# Fitting an antibody to a bacterial antitoxin

The antibody Fv studied here covers a surface of helices and loops on an antitoxin Xre/MbcA/ParS-like toxin-binding domain-containing protein from Pseudomonadota. All structures and outcomes are computed predictions, so real binding may differ.

Target: MHDISPVTVQQMAETVFESGEIALKWLERPVNALGGYTPSELLRTTKGCRRVCQVLAKIEAGDFS

Starting design: VH: EVQLLESGGGLVQPGGSLRLSCAASGFTFSTYRMSWVRQAPGKGLELVSDILDADGVVATYYSDSVKDRFTISRDDSKNTLYLQMNSLRAEDTAVYYCTVQRYKAFDYWGQGTLVTVSS VL: DIQLTQSPSSLSASVGDRVTITCRASQSVIYGGTTYLHWYQQKPGKAPKLLIYRASNLKSGVPSRFSGSGSGTDFTLTISSLQPEDFATYYCQHGYGGSSTFGGGTKVEIK

Numbering is sequential along each chain. Binder residues are labelled heavy-chain or light-chain; all others are the target's. Each trial mutates the incumbent, the best design so far.

## Trial 1: heavy-chain A to V at position 54, Y to G at 103

Heavy-chain A54 rests against target F17 and I59; heavy-chain Y103 touches A61 and pairs backbones with E60. Suppose both mutations were present. Would binding suffer?

Prediction: Yes, severely. No reliable pose emerges, so contacts cannot explain why.

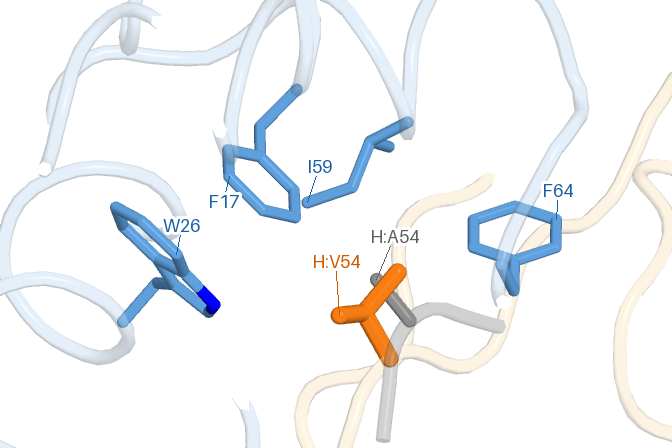
Heavy-chain A to V at position 54 near F17 and I59, with the old side chain gray, the new orange and target residues blue. Dashes in these pictures mark polar contacts in a single prediction; the description keeps to bonds found in a majority of the models.

## Trial 2: heavy-chain Y to N at position 32; light-chain G to K at 97

Heavy-chain Y32 touches target G62; light-chain G97's backbone hydrogen-bonds to T15. Is this variant a stronger or weaker candidate?

Prediction: Stronger, it seems, and it becomes the incumbent. Asparagine adds F64 contact and a hydrogen bond to D63's backbone, while lysine salt-bridges E14. Heavy-chain V2 and F27 also reach F64. Either mutation could be responsible.

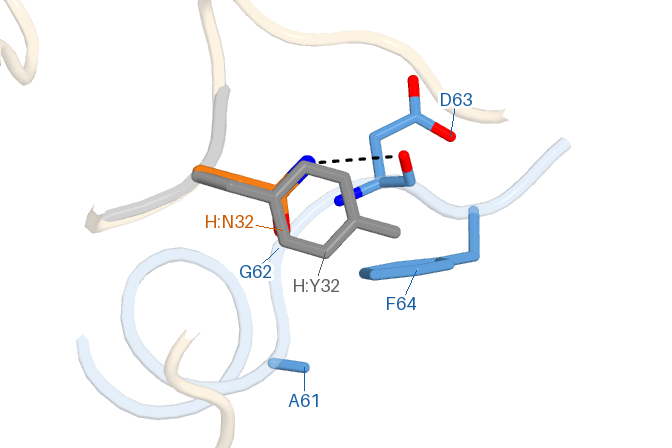
Heavy-chain Y to N at position 32 near G62, D63 and F64.

## Trial 3: heavy-chain T to H at position 28, V to F at 58

Heavy-chain T28 pairs backbones with target D63; heavy-chain V58 grazes I22. How would binding shift?

Prediction: It would likely weaken. Histidine adds a bond to S65's backbone, but phenylalanine gains nothing, and heavy-chain D55 loses W26 contact. Extra bulk may disturb that loop.

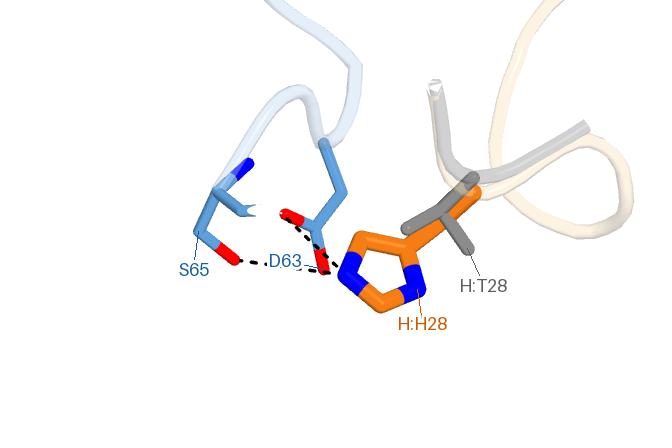
Heavy-chain T to H at position 28 near D63 and S65.

## Trial 4: heavy-chain K to N at position 104; light-chain R to H at 54

Heavy-chain K104 touches target T15 and salt-bridges E18; light-chain R54 brushes E60. Would these mutations make a poorer binder?

Prediction: Yes, far poorer, with no dependable pose. Removing positive charge beside two glutamates is a plausible cause.

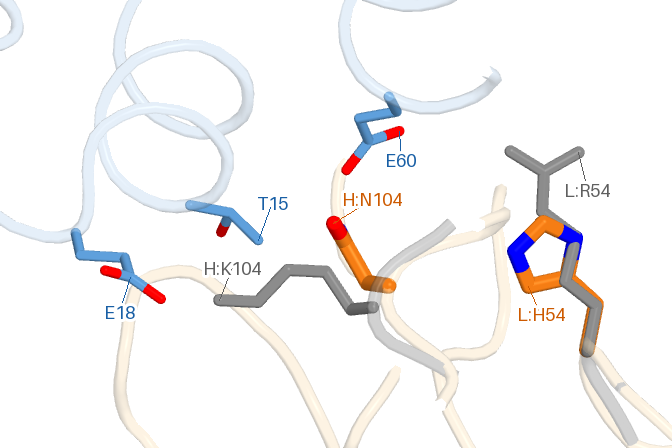
Heavy-chain K to N at position 104 and light-chain R to H at 54, overlaid on the incumbent's pose near E18 and E60.

## Trial 5: heavy-chain N to Y at position 32, A to V at 54

Heavy-chain N32 contacts target G62, D63 and F64; heavy-chain A54 meets F17 and I59. Is this candidate stronger or weaker?

Prediction: Neither; it seems equivalent, so the incumbent stays. Tyrosine keeps only G62 while valine adds F64, perhaps compensating. Valine's apparent tolerance points toward glycine as trial 1's problem.

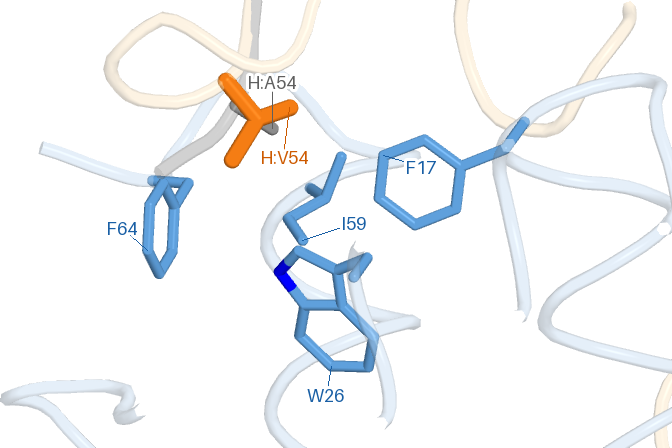
Heavy-chain A to V at position 54 near F17, I59 and F64.

## Trial 6: heavy-chain K to Y at position 104; light-chain R to K at 54, K to Y at 97

Heavy-chain K104 and light-chain K97 salt-bridge target E18 and E14 respectively; light-chain R54 skims E60. How would binding respond?

Prediction: It would likely weaken sharply. The pose becomes uncertain, possibly because tyrosines cannot replace either salt bridge.

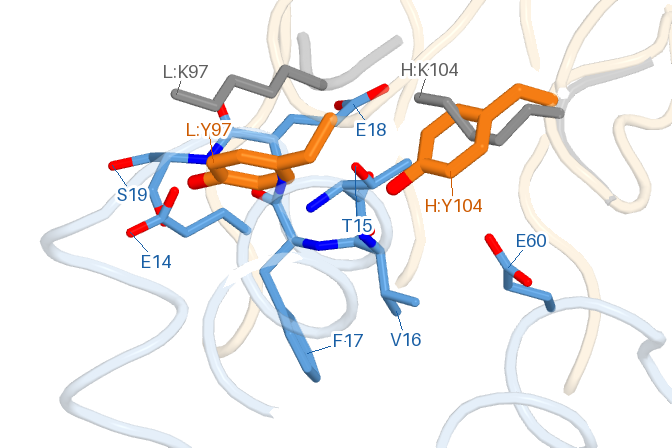
K to Y at light-chain position 97 and heavy-chain position 104, overlaid on the incumbent's pose near E14 and E18.

## Trial 7: heavy-chain T to N at position 28; light-chain Y to Q at 96

Heavy-chain T28 lies against target D63; light-chain Y96 hardly reaches T15. Suppose both changed. Would binding be poorer?

Prediction: No, better, and both mutations carry forward. Asparagine keeps the backbone pairing and adds another hydrogen bond to D63. That may explain the gain, though glutamine, without lasting contacts, could help indirectly.

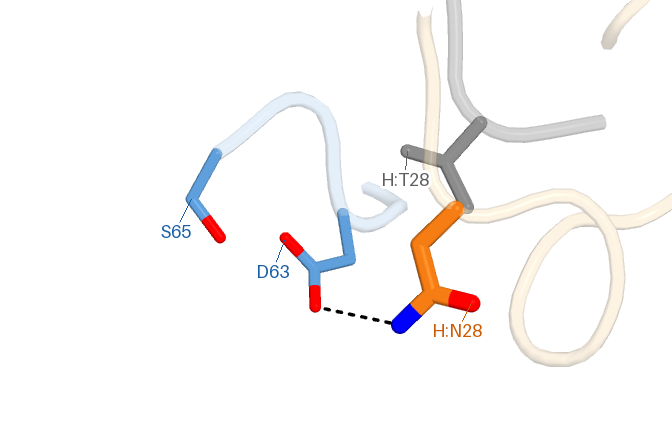
Heavy-chain T to N at position 28 near D63.

## Trial 8: heavy-chain A to L at position 54, V to I at 57

Heavy-chain A54 touches target F17 and I59; heavy-chain V57 meets K25, W26 and R29. Do larger side chains make a stronger or weaker candidate?

Prediction: Weaker, it seems. Leucine gains no partners, isoleucine loses K25, and heavy-chain D55 loses its W26 hydrogen bond. These shapes may fit the patch less well.

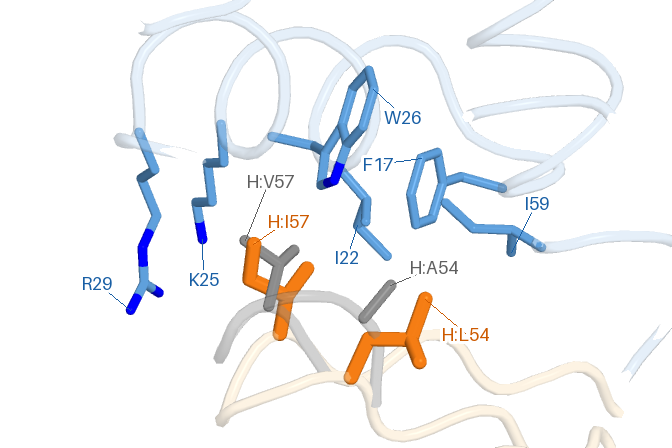
Heavy-chain A to L at position 54 and V to I at 57 near F17 and W26.

## Trial 9: heavy-chain V to L at position 57, Y to M at 103

Heavy-chain V57 sits against target K25, W26 and R29, and heavy-chain Y103 against E60 and A61. How would binding shift?

Prediction: It would likely fall steeply. Leucine adds I22, but methionine retains E60's backbone bond without the packing, and heavy-chain D55's W26 bond disappears. Both loops may sit less snugly.

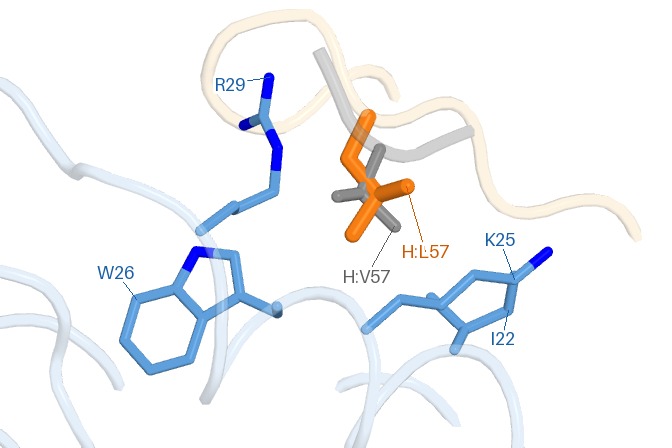
Heavy-chain V to L at position 57 near I22 and W26.

## Trial 10: heavy-chain R to N at position 33, D to M at 55, V to I at 57

Heavy-chain R33 bonds to target V16 and E18; heavy-chain D55 and V57 both engage W26 and R29. Would replacing them make a poorer binder?

Prediction: Yes, much poorer. Methionine lies against K25, W26 and R29, but asparagine and isoleucine find no steady partners. The lost salt bridge and hydrogen bonds probably matter.

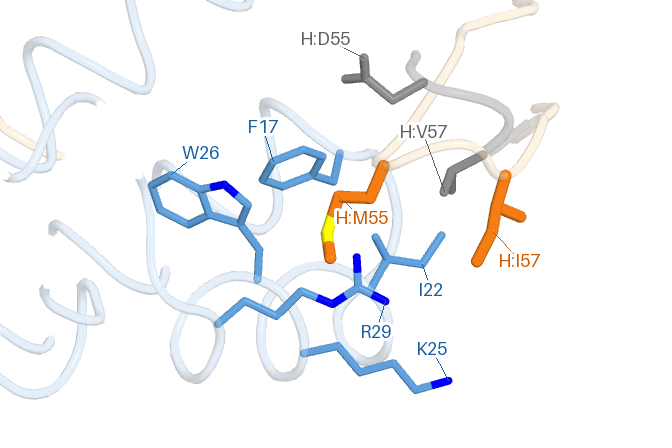
Heavy-chain D to M at position 55 and V to I at 57 near W26 and R29, with the incumbent overlaid on the new pose.

## Trial 11: heavy-chain D to E at position 55, V to E at 57

Heavy-chain D55 hydrogen-bonds to target W26, which heavy-chain V57 also touches. Would glutamates make a stronger or weaker candidate?

Prediction: Far weaker, it seems, with no trustworthy pose. Long, charged side chains may suit this partly hydrophobic patch poorly.

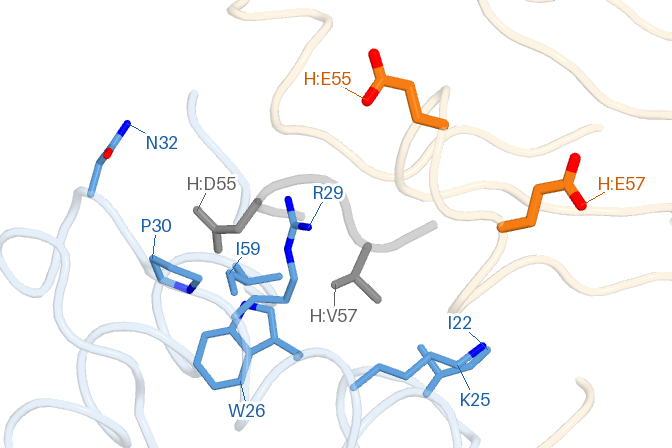
Heavy-chain D to E at position 55 and V to E at 57, overlaid on the incumbent's pose near W26 and R29.

## Trial 12: heavy-chain T to N at position 31, N to L at 32, A to R at 59

Heavy-chain T31 grazes target I59, heavy-chain N32 bonds to D63, and heavy-chain A59 touches I22. How would binding change?

Prediction: It would probably not shift, and the incumbent stays. Asparagine settles against I59 and arginine salt-bridges E18, but heavy-chain positions 28 and 32 lose their D63 bonds. Gains and losses may cancel.

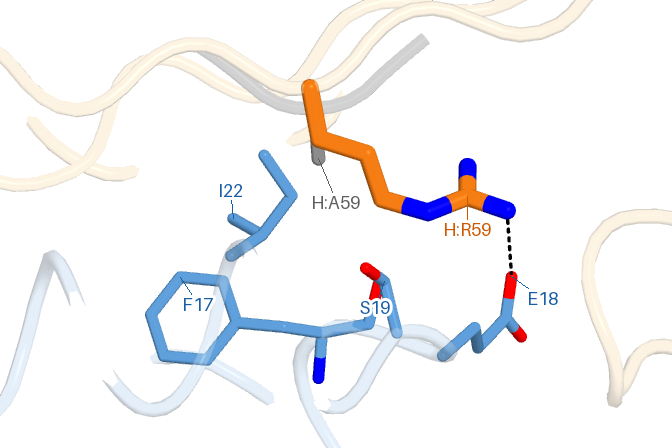
Heavy-chain A to R at position 59 near F17, E18 and I22.

## Trial 13: heavy-chain A to D at position 54, Y to V at 103

Heavy-chain A54 faces target F17 and I59; heavy-chain Y103 covers E60 and A61. Suppose both were replaced. Would binding suffer?

Prediction: Yes, greatly. Aspartate hydrogen-bonds to W26 but puts charge against hydrophobic residues, while valine loses packing against E60. Either could be costly.

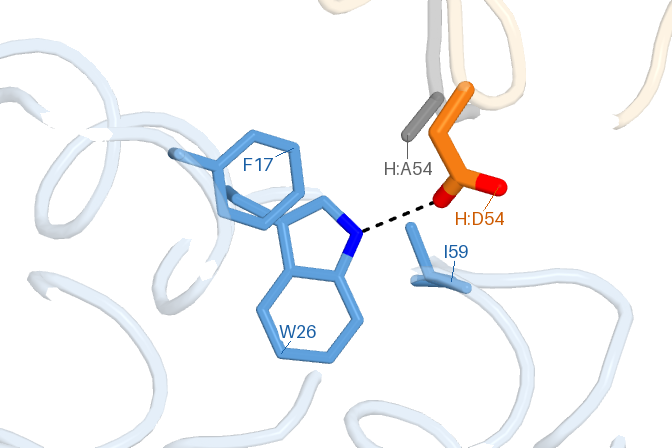
Heavy-chain A to D at position 54 near F17, W26 and I59.

## Trial 14: heavy-chain N to T at position 28, D to N at 55, K to R at 104

Heavy-chain N28, D55 and K104 bond to target D63, W26 and E18 respectively. Is this variant stronger or weaker?

Prediction: Weaker, it seems. Arginine bridges E18 and E60, but threonine trades D63 for S65, and asparagine trades W26 for P30. Those exchanges may outweigh the added bridge.

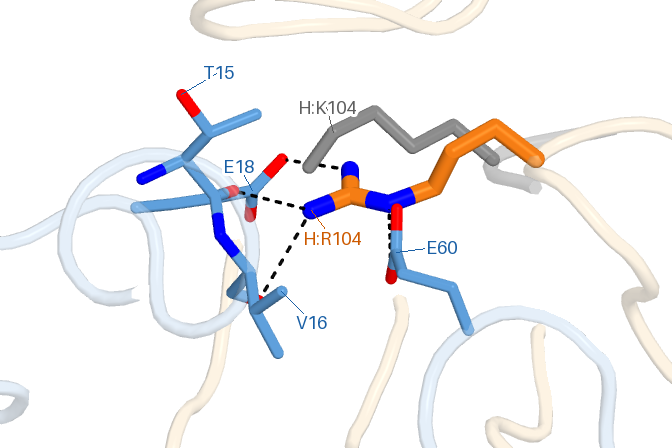
Heavy-chain K to R at position 104 near E18 and E60.

## Trial 15: heavy-chain D to Q at position 53, A to I at 54; light-chain G to R at 95

Heavy-chain D53 has no steady partner, heavy-chain A54 touches target F17 and I59, and light-chain G95 brushes E18. How would binding shift?

Prediction: It would probably strengthen, making this the incumbent. Arginine salt-bridges E18, isoleucine keeps alanine's partners, and glutamine stays unengaged. Better charge matching and fuller packing may both contribute.

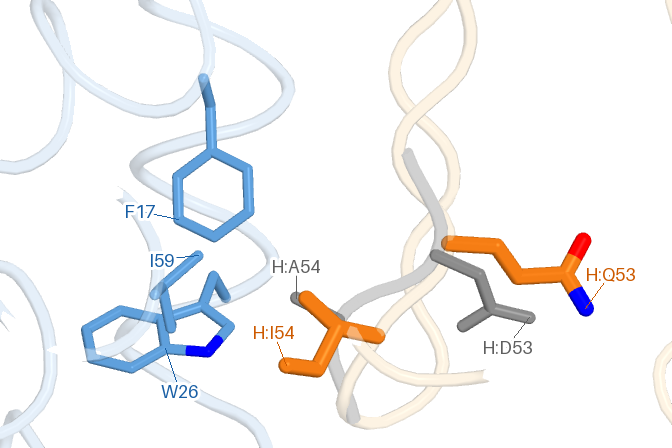
Heavy-chain D to Q at position 53 and A to I at 54, with F17 and I59.

## Trial 16: light-chain R to S at position 95, K to Y at 97

Light-chain R95 salt-bridges target E18, which also bonds to light-chain K97's backbone. Would these mutations make a poorer binder?

Prediction: Yes, a poorer one. Tyrosine spreads over E14, T15, E18 and S19, while serine merely grazes T15. Added packing apparently cannot replace positive charge here.

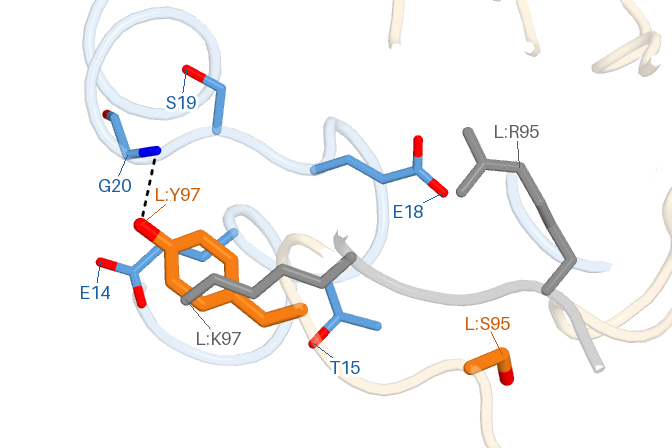
Light-chain R to S at position 95 and K to Y at 97 near E14 and E18.

## Trial 17: heavy-chain V to F at position 57; light-chain R to M at 95

Heavy-chain V57 nestles among target F17, I22, K25 and W26; light-chain R95 pairs with E18. Is this candidate stronger or weaker?

Prediction: Much weaker, it seems. Methionine forfeits the salt bridge, phenylalanine trades F17 for R29, and heavy-chain D55 loses contacts. Lost charge and crowding are both plausible causes.

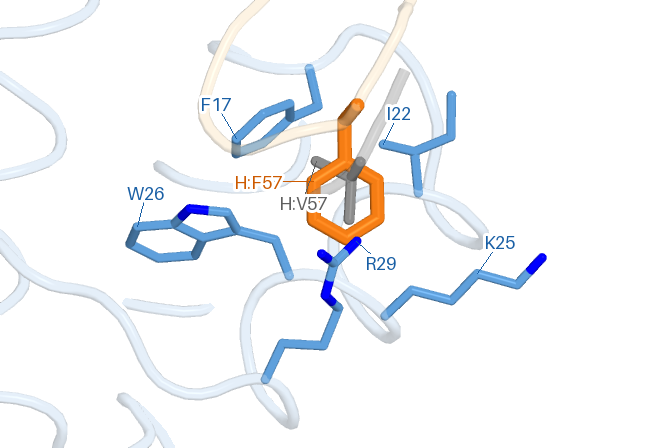
Heavy-chain V to F at position 57 near F17, W26 and R29.

## What this target wants

The best design comes from trial 15, includes the mutations of trials 2 and 7, and is predicted to bind far better than the start.

Final design: VH: EVQLLESGGGLVQPGGSLRLSCAASGFNFSTNRMSWVRQAPGKGLELVSDILQIDGVVATYYSDSVKDRFTISRDDSKNTLYLQMNSLRAEDTAVYYCTVQRYKAFDYWGQGTLVTVSS VL: DIQLTQSPSSLSASVGDRVTITCRASQSVIYGGTTYLHWYQQKPGKAPKLLIYRASNLKSGVPSRFSGSGSGTDFTLTISSLQPEDFATYYCQHRQKGSSTFGGGTKVEIK

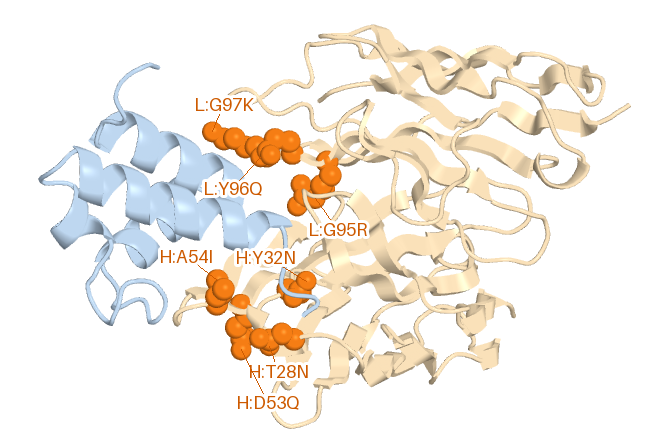
The final complex, with the target pale blue, the binder pale orange and mutated side chains as orange spheres.

Because mutations came in groups, individual preferences are inferences. Around target E18 and E60, the predictions favor positive charge from heavy-chain R33 and K104 and light-chain R95, plus the aromatic ring of heavy-chain Y103. At target D63, they favor hydrogen-bonding asparagines at heavy-chain positions 28 and, less certainly, 32.

Against target F17, W26 and I59, they favor hydrophobic heavy-chain L52 and I54, compact heavy-chain V57, and short, hydrogen-bonding heavy-chain D55. They discourage removing the positive charges, replacing heavy-chain Y103 or D55, enlarging heavy-chain V57, or placing acidic side chains at heavy-chain positions 54 and 57.